The target was a DUF6894 family protein from Hyphomicrobiales, possibly a single domain of it.

Target sequence: MPHYFFDIQDDHHCAYDDIGFDCDDVEAVRCHALAALPTLARDAGPDGDRQVISVLVRDAEGGRILKASLTLTVEWDETAGSPPDDPSS

Starting nanobody, numbered sequentially along the chain: QVQLVESGGGSVQAGGSLRLSCAASGKTLSDYNLGWFRQAPGKEREGVAALRTAFGMAYYADSVKGRFTVSLDNAKNTVYLQMNSLKPEDTALYYCAAVERRFIFKLDESDFDYWGQGTQVTVSA

A model of the two together, with the target as the first chain:
């Protein structure tokens, strides 16, 4: 079974996978990476008005296979007045 | 707070097998990253295996790859360490560990917050 490494990146940190995981093929790799993203976002919690969480997958030779990302954004209407965490202050 | 209790330790001859169990109370283990560590007499505690539950992925120290398997039983809220082809060098006090699921994870005890009391494994030549 092929062996892949699943690194995690956010705006503040990069966590390297030193051991890796056996997957049947690249489609399984893609599925594992995508399935983990909502859980990783929930664990990270809110982090400002823009947050990007990524899984970077490498093969056993160090070759990049894919990068899967989840982006959370909050957009404030200029005319809505100050939100609770007003960024202008 | 999660509370962890290990069991399944004992004595076995080299080449034998043991399965360690770590039962949790208070919290659901699938919400945590999980690890197994060991400490041999006179040595520092070292990581043996870890499970990244968000991915369902297992990590192993080089010294145990292909011999040990970590798994989680959600229904029993118990994490296992299956140890096969045991060697005298595997003799140690084995600890179950957990930490709230985070982005960054290594097989390093400094990344774990909750620990069991340990269970002794002794492998005779």
């Amino acid at each position: 079974m092929p062996h892949y490494f699943f690194d995690i990146q956010d705006d503040h940190h990069c966590a390297y996978d030193d051991i890796g995981f056996d997957c049947d093929d690249v489609e399984a790799v893609r599925c594992h990476a995508l399935a983990a993203l909502p859980t990783l976002a929930r664990d990270a919690g809110p982090d400002g008005d823009r947050q990007v969480i990524s899984v970077l997958v490498r093969d056993a030779e160090g070759g990049r296979i894919l990068k899967a990302s989840l982006t959370l954004t909050v957009e404030w209407d200029e005319t809505a007045g100050s939100p609770p965490d007003d960024p202008s202050s | 707070q999660v509370q962890l209790v290990e069991s399944g330790g004992g004595s076995v001859q080299a080449g034998g097998s043991l399965r360690l169990s770590c039962a949790a109370s208070g919290k659901t283990l699938s919400d945590y990253n999980l690890g197994w560590f060991r400490q041999a007499p006179g040595k520092e505690r070292e990581g043996v295996a870890a499970l990244r539950t968000a991915f369902g992925m297992a990590y192993y120290a080089d010294s145990v790859k292909g011999r040990f398997t970590v798994s989680l039983d959600n229904a029993k809220n118990t994490v296992y360490l299956q140890m096969n082809s045991l060697k005298p060098e595997d003799t140690a006090l084995y600890y179950c560990a957990a930490v709230e699921r985070r982005f960054i994870f290594k097989l390093d005890e400094s990344d774990f917050d909750y620990w069991g009391q340990g269970t002794q494994v002794t492998v005779s030549a």

All structures and binding effects described here came from computation rather than measurement.

The first trial introduced Phe105Trp, and the predicted verdict was that it destabilized binding. In CDR3, Phe105 had only grazed the target's Ala15 and Tyr16, yet with tryptophan the complex could not be modelled reliably. The larger ring may have been hard to accommodate in this version of the loop, although such faint contacts offered little explanation.

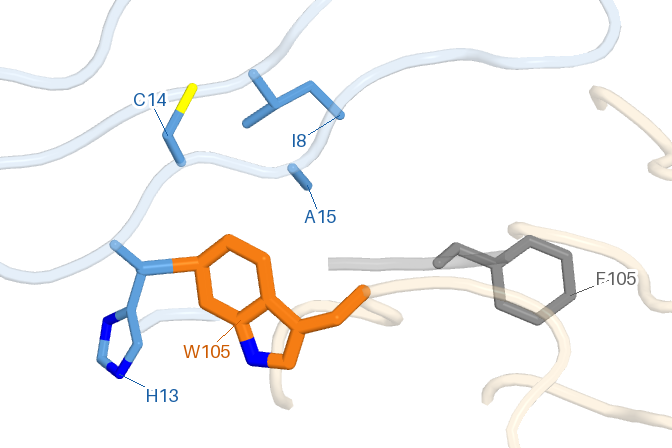
Phe105Trp is shown with target Ile8, His13, Cys14 and Ala15, with the old side chain in gray, the new one in orange and target residues in blue. Each close-up shows one of several predicted models, with close polar atoms joined by dashes; a bond that most other predictions lack is treated as absent in the text.

The Tyr59Leu variant, modelled in complex with the target, was seemingly a weaker binder. Tyr59, in CDR2, had rested against Ile19 in a target loop, and its replacement left no trustworthy pose. Leucine is hydrophobic but lacks the reach and flat face of tyrosine, which this contact may have required.

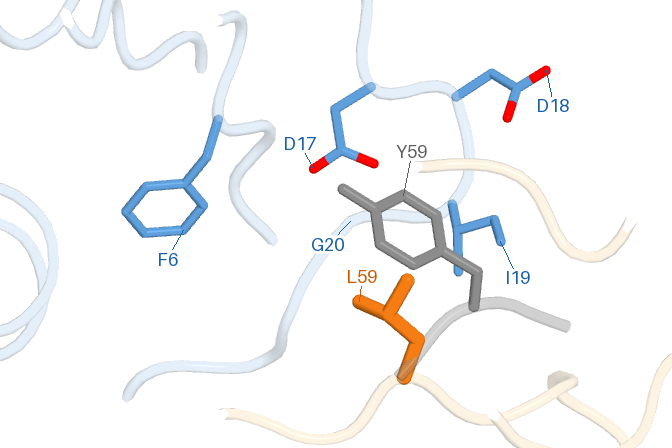
Tyr59Leu is shown with target Phe6, Asp17, Asp18, Ile19 and Gly20.

For Met57Tyr, the predicted binding outlook was neutral. This CDR2 methionine lay against the target's Phe6 and Phe21. Tyrosine kept those contacts, reached target Gly20 and formed a hydrogen bond to target Asp17. The additions brought no evident benefit, perhaps because burying polar groups costs them their contact with water, and the starting design remained the incumbent.

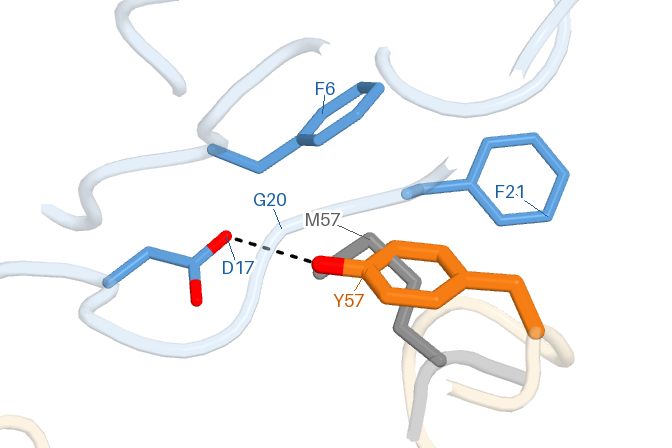
Met57Tyr is shown with target Phe6, Asp17, Gly20 and Phe21.

With Leu107Arg, predicted binding improved greatly relative to the incumbent, and the mutation was carried forward. Both residues at this CDR3 position lay against target Ile19, so the contacts alone did not explain the gain. Arginine can offer its long stem and flat guanidinium group to a hydrophobic neighbour, and its charge may have suited this acidic target loop, although no salt bridge from it was seen.

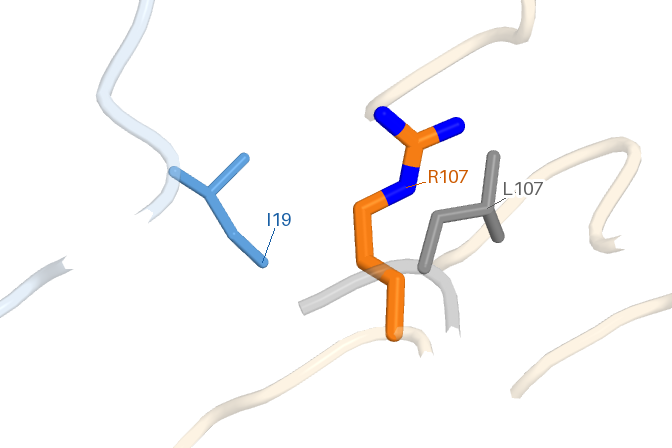
Leu107Arg is shown with target Ile19, the old binder superimposed on the new pose.

The next trial combined Phe55Asp, Gly56Lys and Tyr59Arg in CDR2, and amounted to a large predicted setback. In the incumbent, Phe55 nestled among the target's Phe6, Ile8, Ala36, Leu40 and Val55, with a backbone hydrogen bond to target His32. Gly56 skimmed that histidine, and Tyr59 covered target Ile19 and Phe21. The variant had no reliable pose. Placing charges against hydrophobic surfaces was a plausible cause, but this trial could not apportion the blame.

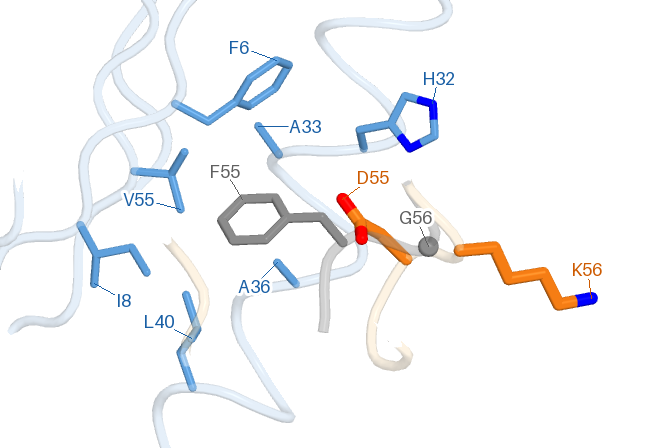
Phe55Asp and Gly56Lys are shown with target Phe6, Ile8, His32, Ala33, Ala36, Leu40 and Val55, the variant superimposed on the earlier design's pose.

Phe55Ile appeared highly detrimental to predicted binding. Where phenylalanine had occupied the hydrophobic pocket between the target's helix and strands, isoleucine gave no dependable binding mode. Hydrophobicity alone was apparently insufficient, as a shorter, branched side chain could not reproduce the shape of the ring.

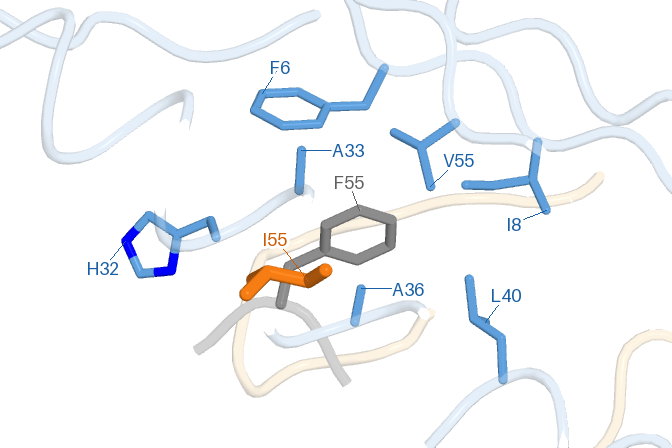
Phe55Ile is shown with target Phe6, Ile8, His32, Ala33, Ala36, Leu40 and Val55.

Phe55Ser was judged strongly destabilizing for the modelled interaction. The binder could not be placed with any certainty. Small and polar, serine would presumably have left empty the space that phenylalanine filled beside target Phe6, Ile8 and Val55.

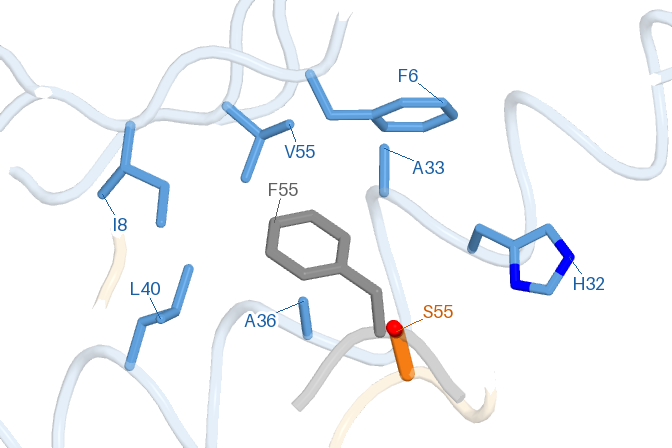
Phe55Ser is shown with target Phe6, Ile8, His32, Ala33, Ala36, Leu40 and Val55, the variant superimposed on the earlier design's pose.

A variant carrying Ala54Gly, Phe55Leu and Phe103Leu was modelled as a much weaker binder. Glycine loosened the contact that Ala54 had made with target Thr39. Leu55 touched only the target helix, at Ala36, Thr39 and Leu40, and no longer reached the strands. In CDR3, Leu103 retained the phenylalanine's contacts with target Ile8 and Asp10 and added Leu40, Ala44 and Ile53.

The pose also shifted. The binder's Arg52 gave up its bonds to target Asp17 and the Phe6 backbone for a salt bridge with Asp43, while its Met57 left target Phe6 and its Ile104 met target His13. The new contacts evidently did not compensate, though no single mutation could be held responsible.

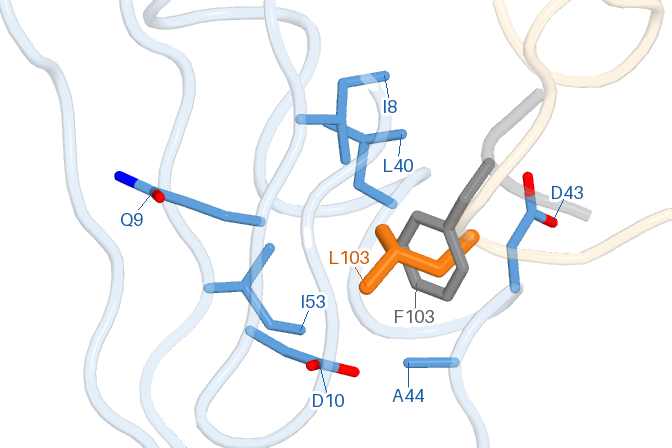
Phe103Leu is shown with target Ile8, Gln9, Asp10, Leu40, Asp43, Ala44 and Ile53.

The predicted outlook for Arg107Lys was negative. Arginine had leaned on target Ile19, whereas lysine made no persistent contact with the target, although the binder's Tyr59 gained one with target Gly20. Because the charge was preserved, the result suggested that arginine's length or flat end group also mattered.

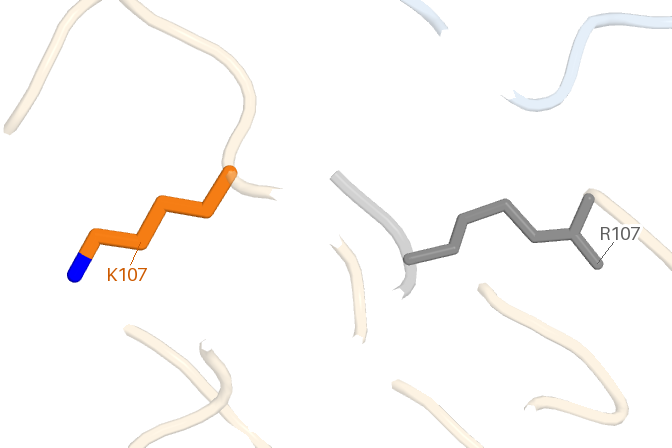
Arg107Lys is shown with the old binder superimposed on the new pose and no target residue close enough to be drawn.

Relative to the incumbent, Arg102His improved computed binding and was retained. Neither residue at this CDR3 position touched the target consistently, so the contacts gave no explanation. An indirect effect on the conformation of the loop was possible.

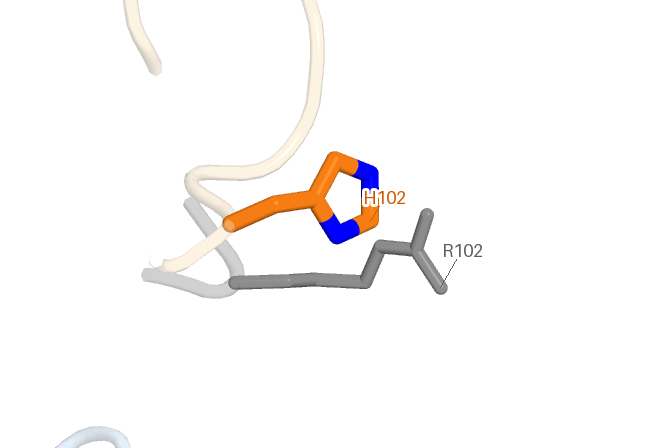
Arg102His is shown with no target residue close enough to be drawn.

Phe55Asp, made alone on the new incumbent, was a major setback in the prediction. The pocket contacts of phenylalanine gave way to a complex with no credible pose. A carboxylate is costly to bury among hydrophobic side chains, and this mutation could by itself have accounted for the earlier result with Gly56Lys and Tyr59Arg.

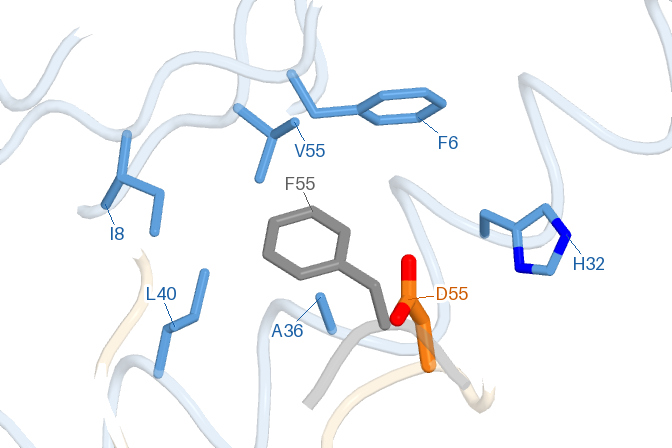
Phe55Asp is shown with target Phe6, Ile8, His32, Ala36, Leu40 and Val55, the variant superimposed on the earlier design's pose.

Ala54Tyr appeared beneficial to modelled binding and joined the incumbent. The CDR2 alanine had reached only Thr39 on the target helix. Tyrosine extended across Thr39, Leu40 and Asp43 and hydrogen-bonded to that aspartate, while the binder's Phe103 also gained contact with target Leu40. A ring with a polar tip probably suited this partly hydrophobic, partly charged surface.

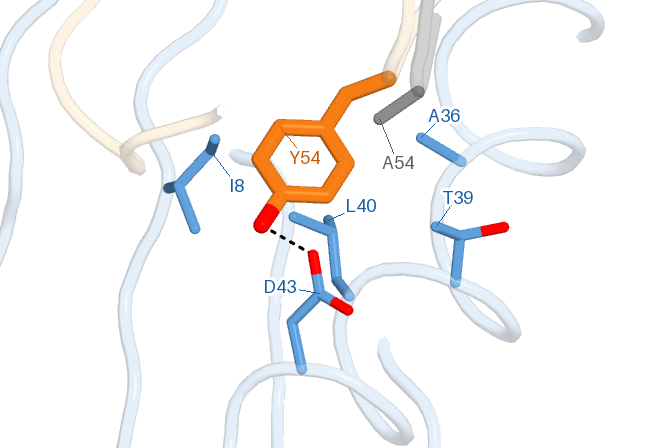
Ala54Tyr is shown with target Ile8, Ala36, Thr39, Leu40 and Asp43.

The computed verdict on Gly56Asn was neutral, and the incumbent stood. Like glycine, asparagine merely brushed target His32, suggesting that this CDR2 position had room for a side chain but little for it to engage.

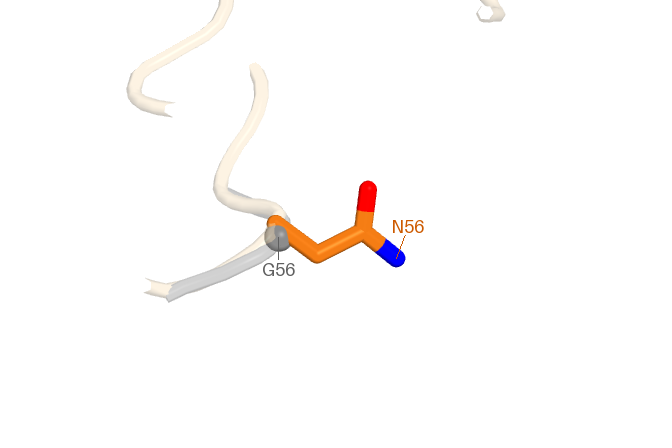
Gly56Asn is shown with no target residue close enough to be drawn.

The reversion Arg107Leu, modelled with the target, was seemingly a far weaker binder. Leucine kept only a marginal contact with target Ile19. Elsewhere, the salt bridge between Asp31 in CDR1 and target Arg42 disappeared, as did the contact of the binder's Ile104 with target Ala15. Arginine may therefore have helped to seat the wider interface.

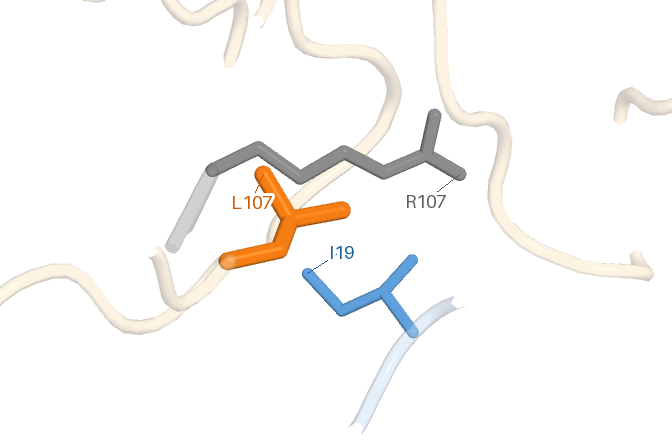
Arg107Leu is shown with target Ile19.

For Gly56Lys, the outlook was for no change in predicted binding, and it was not adopted. Lysine made the same glancing contact with target His32 as glycine. Its tolerance was consistent with an exposed position at the rim of the interface.

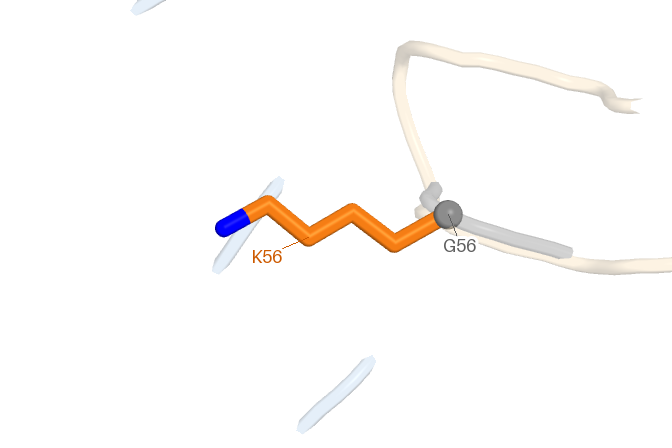
Gly56Lys is shown with no target residue close enough to be drawn.

With Gly56Asn, Arg101Met and Phe105Trp together, predicted binding improved, and all three were carried forward. Asn56 still only skimmed target His32. In CDR3, Arg101 had formed a salt bridge with target Asp43 but lay close to the like charge of target Arg42, whereas methionine lightly touched both, along with Thr39. Trp105 lay against target Ile19, as Phe105 had by this stage, and the binder's Ile104 lost contact with target Ala15.

Relief of charge repulsion may have outweighed the lost salt bridge, but Arg101Met was never tested alone. Gly56Asn had been neutral by itself, and Phe105Trp unfavorable in the starting design, so the effect of tryptophan may have depended on its surroundings.

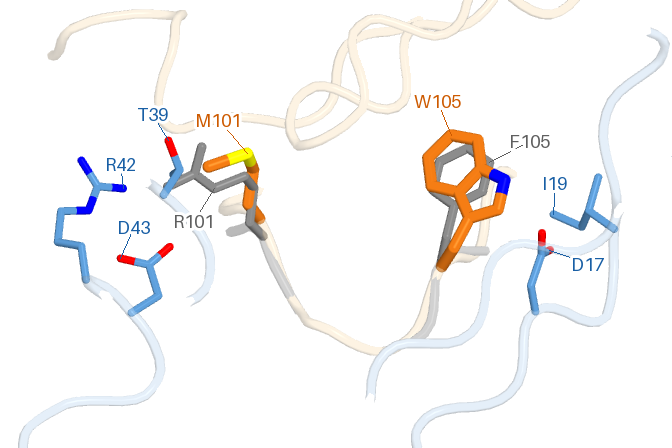
Arg101Met and Phe105Trp are shown with target Asp17, Ile19, Thr39, Arg42 and Asp43.

Tyr59Leu, made on this incumbent, represented a large predicted setback. Tyrosine had spanned target Ile19 and Phe21, whereas leucine reached only Ile19. Together with the earlier trial of this mutation, the result suggested that the target loop called for the breadth of an aromatic ring.

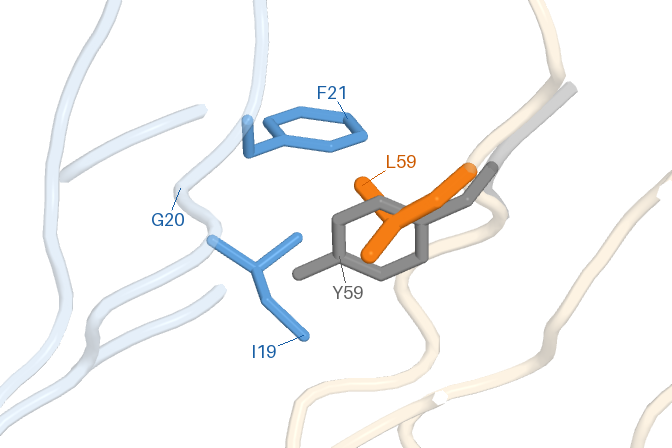
Tyr59Leu is shown with target Ile19, Gly20 and Phe21.

Arg52Gln appeared severely detrimental to computed binding. This CDR2 arginine had formed a salt bridge with target Asp17 and a hydrogen bond to the backbone of target Phe6, and without it no convincing pose emerged. Glutamine can donate hydrogen bonds, but it is shorter and uncharged, and probably could not serve both partners.

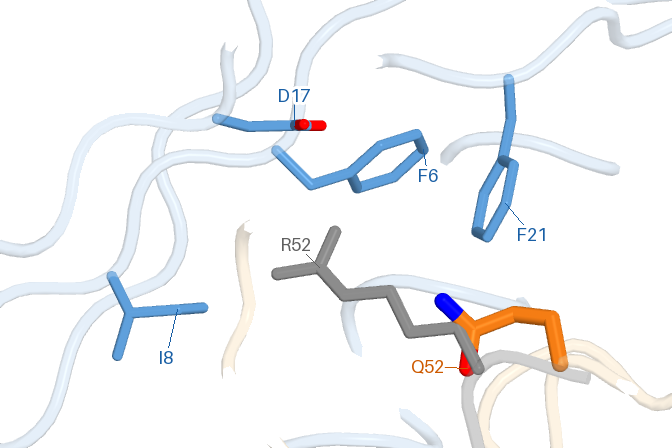
Arg52Gln is shown with target Phe6, Ile8, Asp17 and Phe21.

The best design overall carried Ala54Tyr, Gly56Asn, Arg101Met, Arg102His, Phe105Trp and Leu107Arg. It was predicted to bind far better than the starting nanobody, and its interface was modelled with confidence.

Final sequence: QVQLVESGGGSVQAGGSLRLSCAASGKTLSDYNLGWFRQAPGKEREGVAALRTYFNMAYYADSVKGRFTVSLDNAKNTVYLQMNSLKPEDTALYYCAAVEMHFIWKRDESDFDYWGQGTQVTVSA

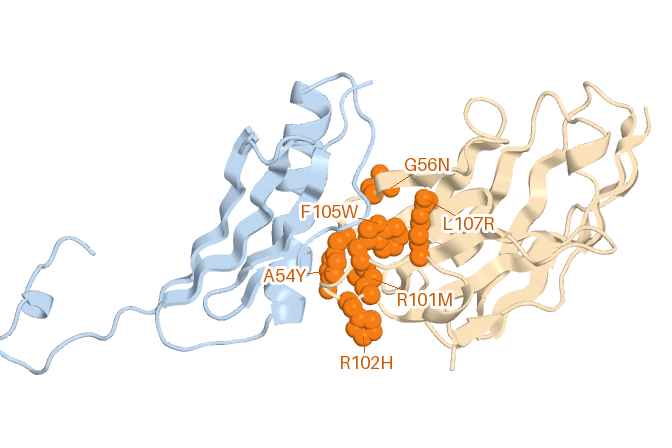
The whole final complex is shown with the target in pale blue, the binder in pale orange and the side chains that differ from the start as orange spheres.

Against this target, the predictions favored an interface anchored by CDR2. They called for phenylalanine at binder position 55, in the pocket lined by target Phe6, Ile8, Ala33, Ala36 and Val55, and for arginine at 52, engaging target Asp17 and the Phe6 backbone. The target loop bearing Ile19 and Phe21 was best served by tyrosine at binder position 59 and arginine at 107, and the helix around Thr39, Leu40 and Asp43 by tyrosine at 54.

The binder's Phe103 added hydrophobic contact between the target's helix and strands, while its Asp31 and framework Lys65 paired with target Arg42 and Asp22, respectively, although none of these was varied alone. Binder position 57 accepted methionine or tyrosine, and 56 tolerated asparagine or lysine. Histidine was preferred to arginine at 102 for no visible reason, and Met101 and Trp105 were supported only in combination. The predictions argued against smaller aliphatic, polar or charged residues at 55, leucine at 59, glutamine at 52, and leucine or even the similarly charged lysine at 107.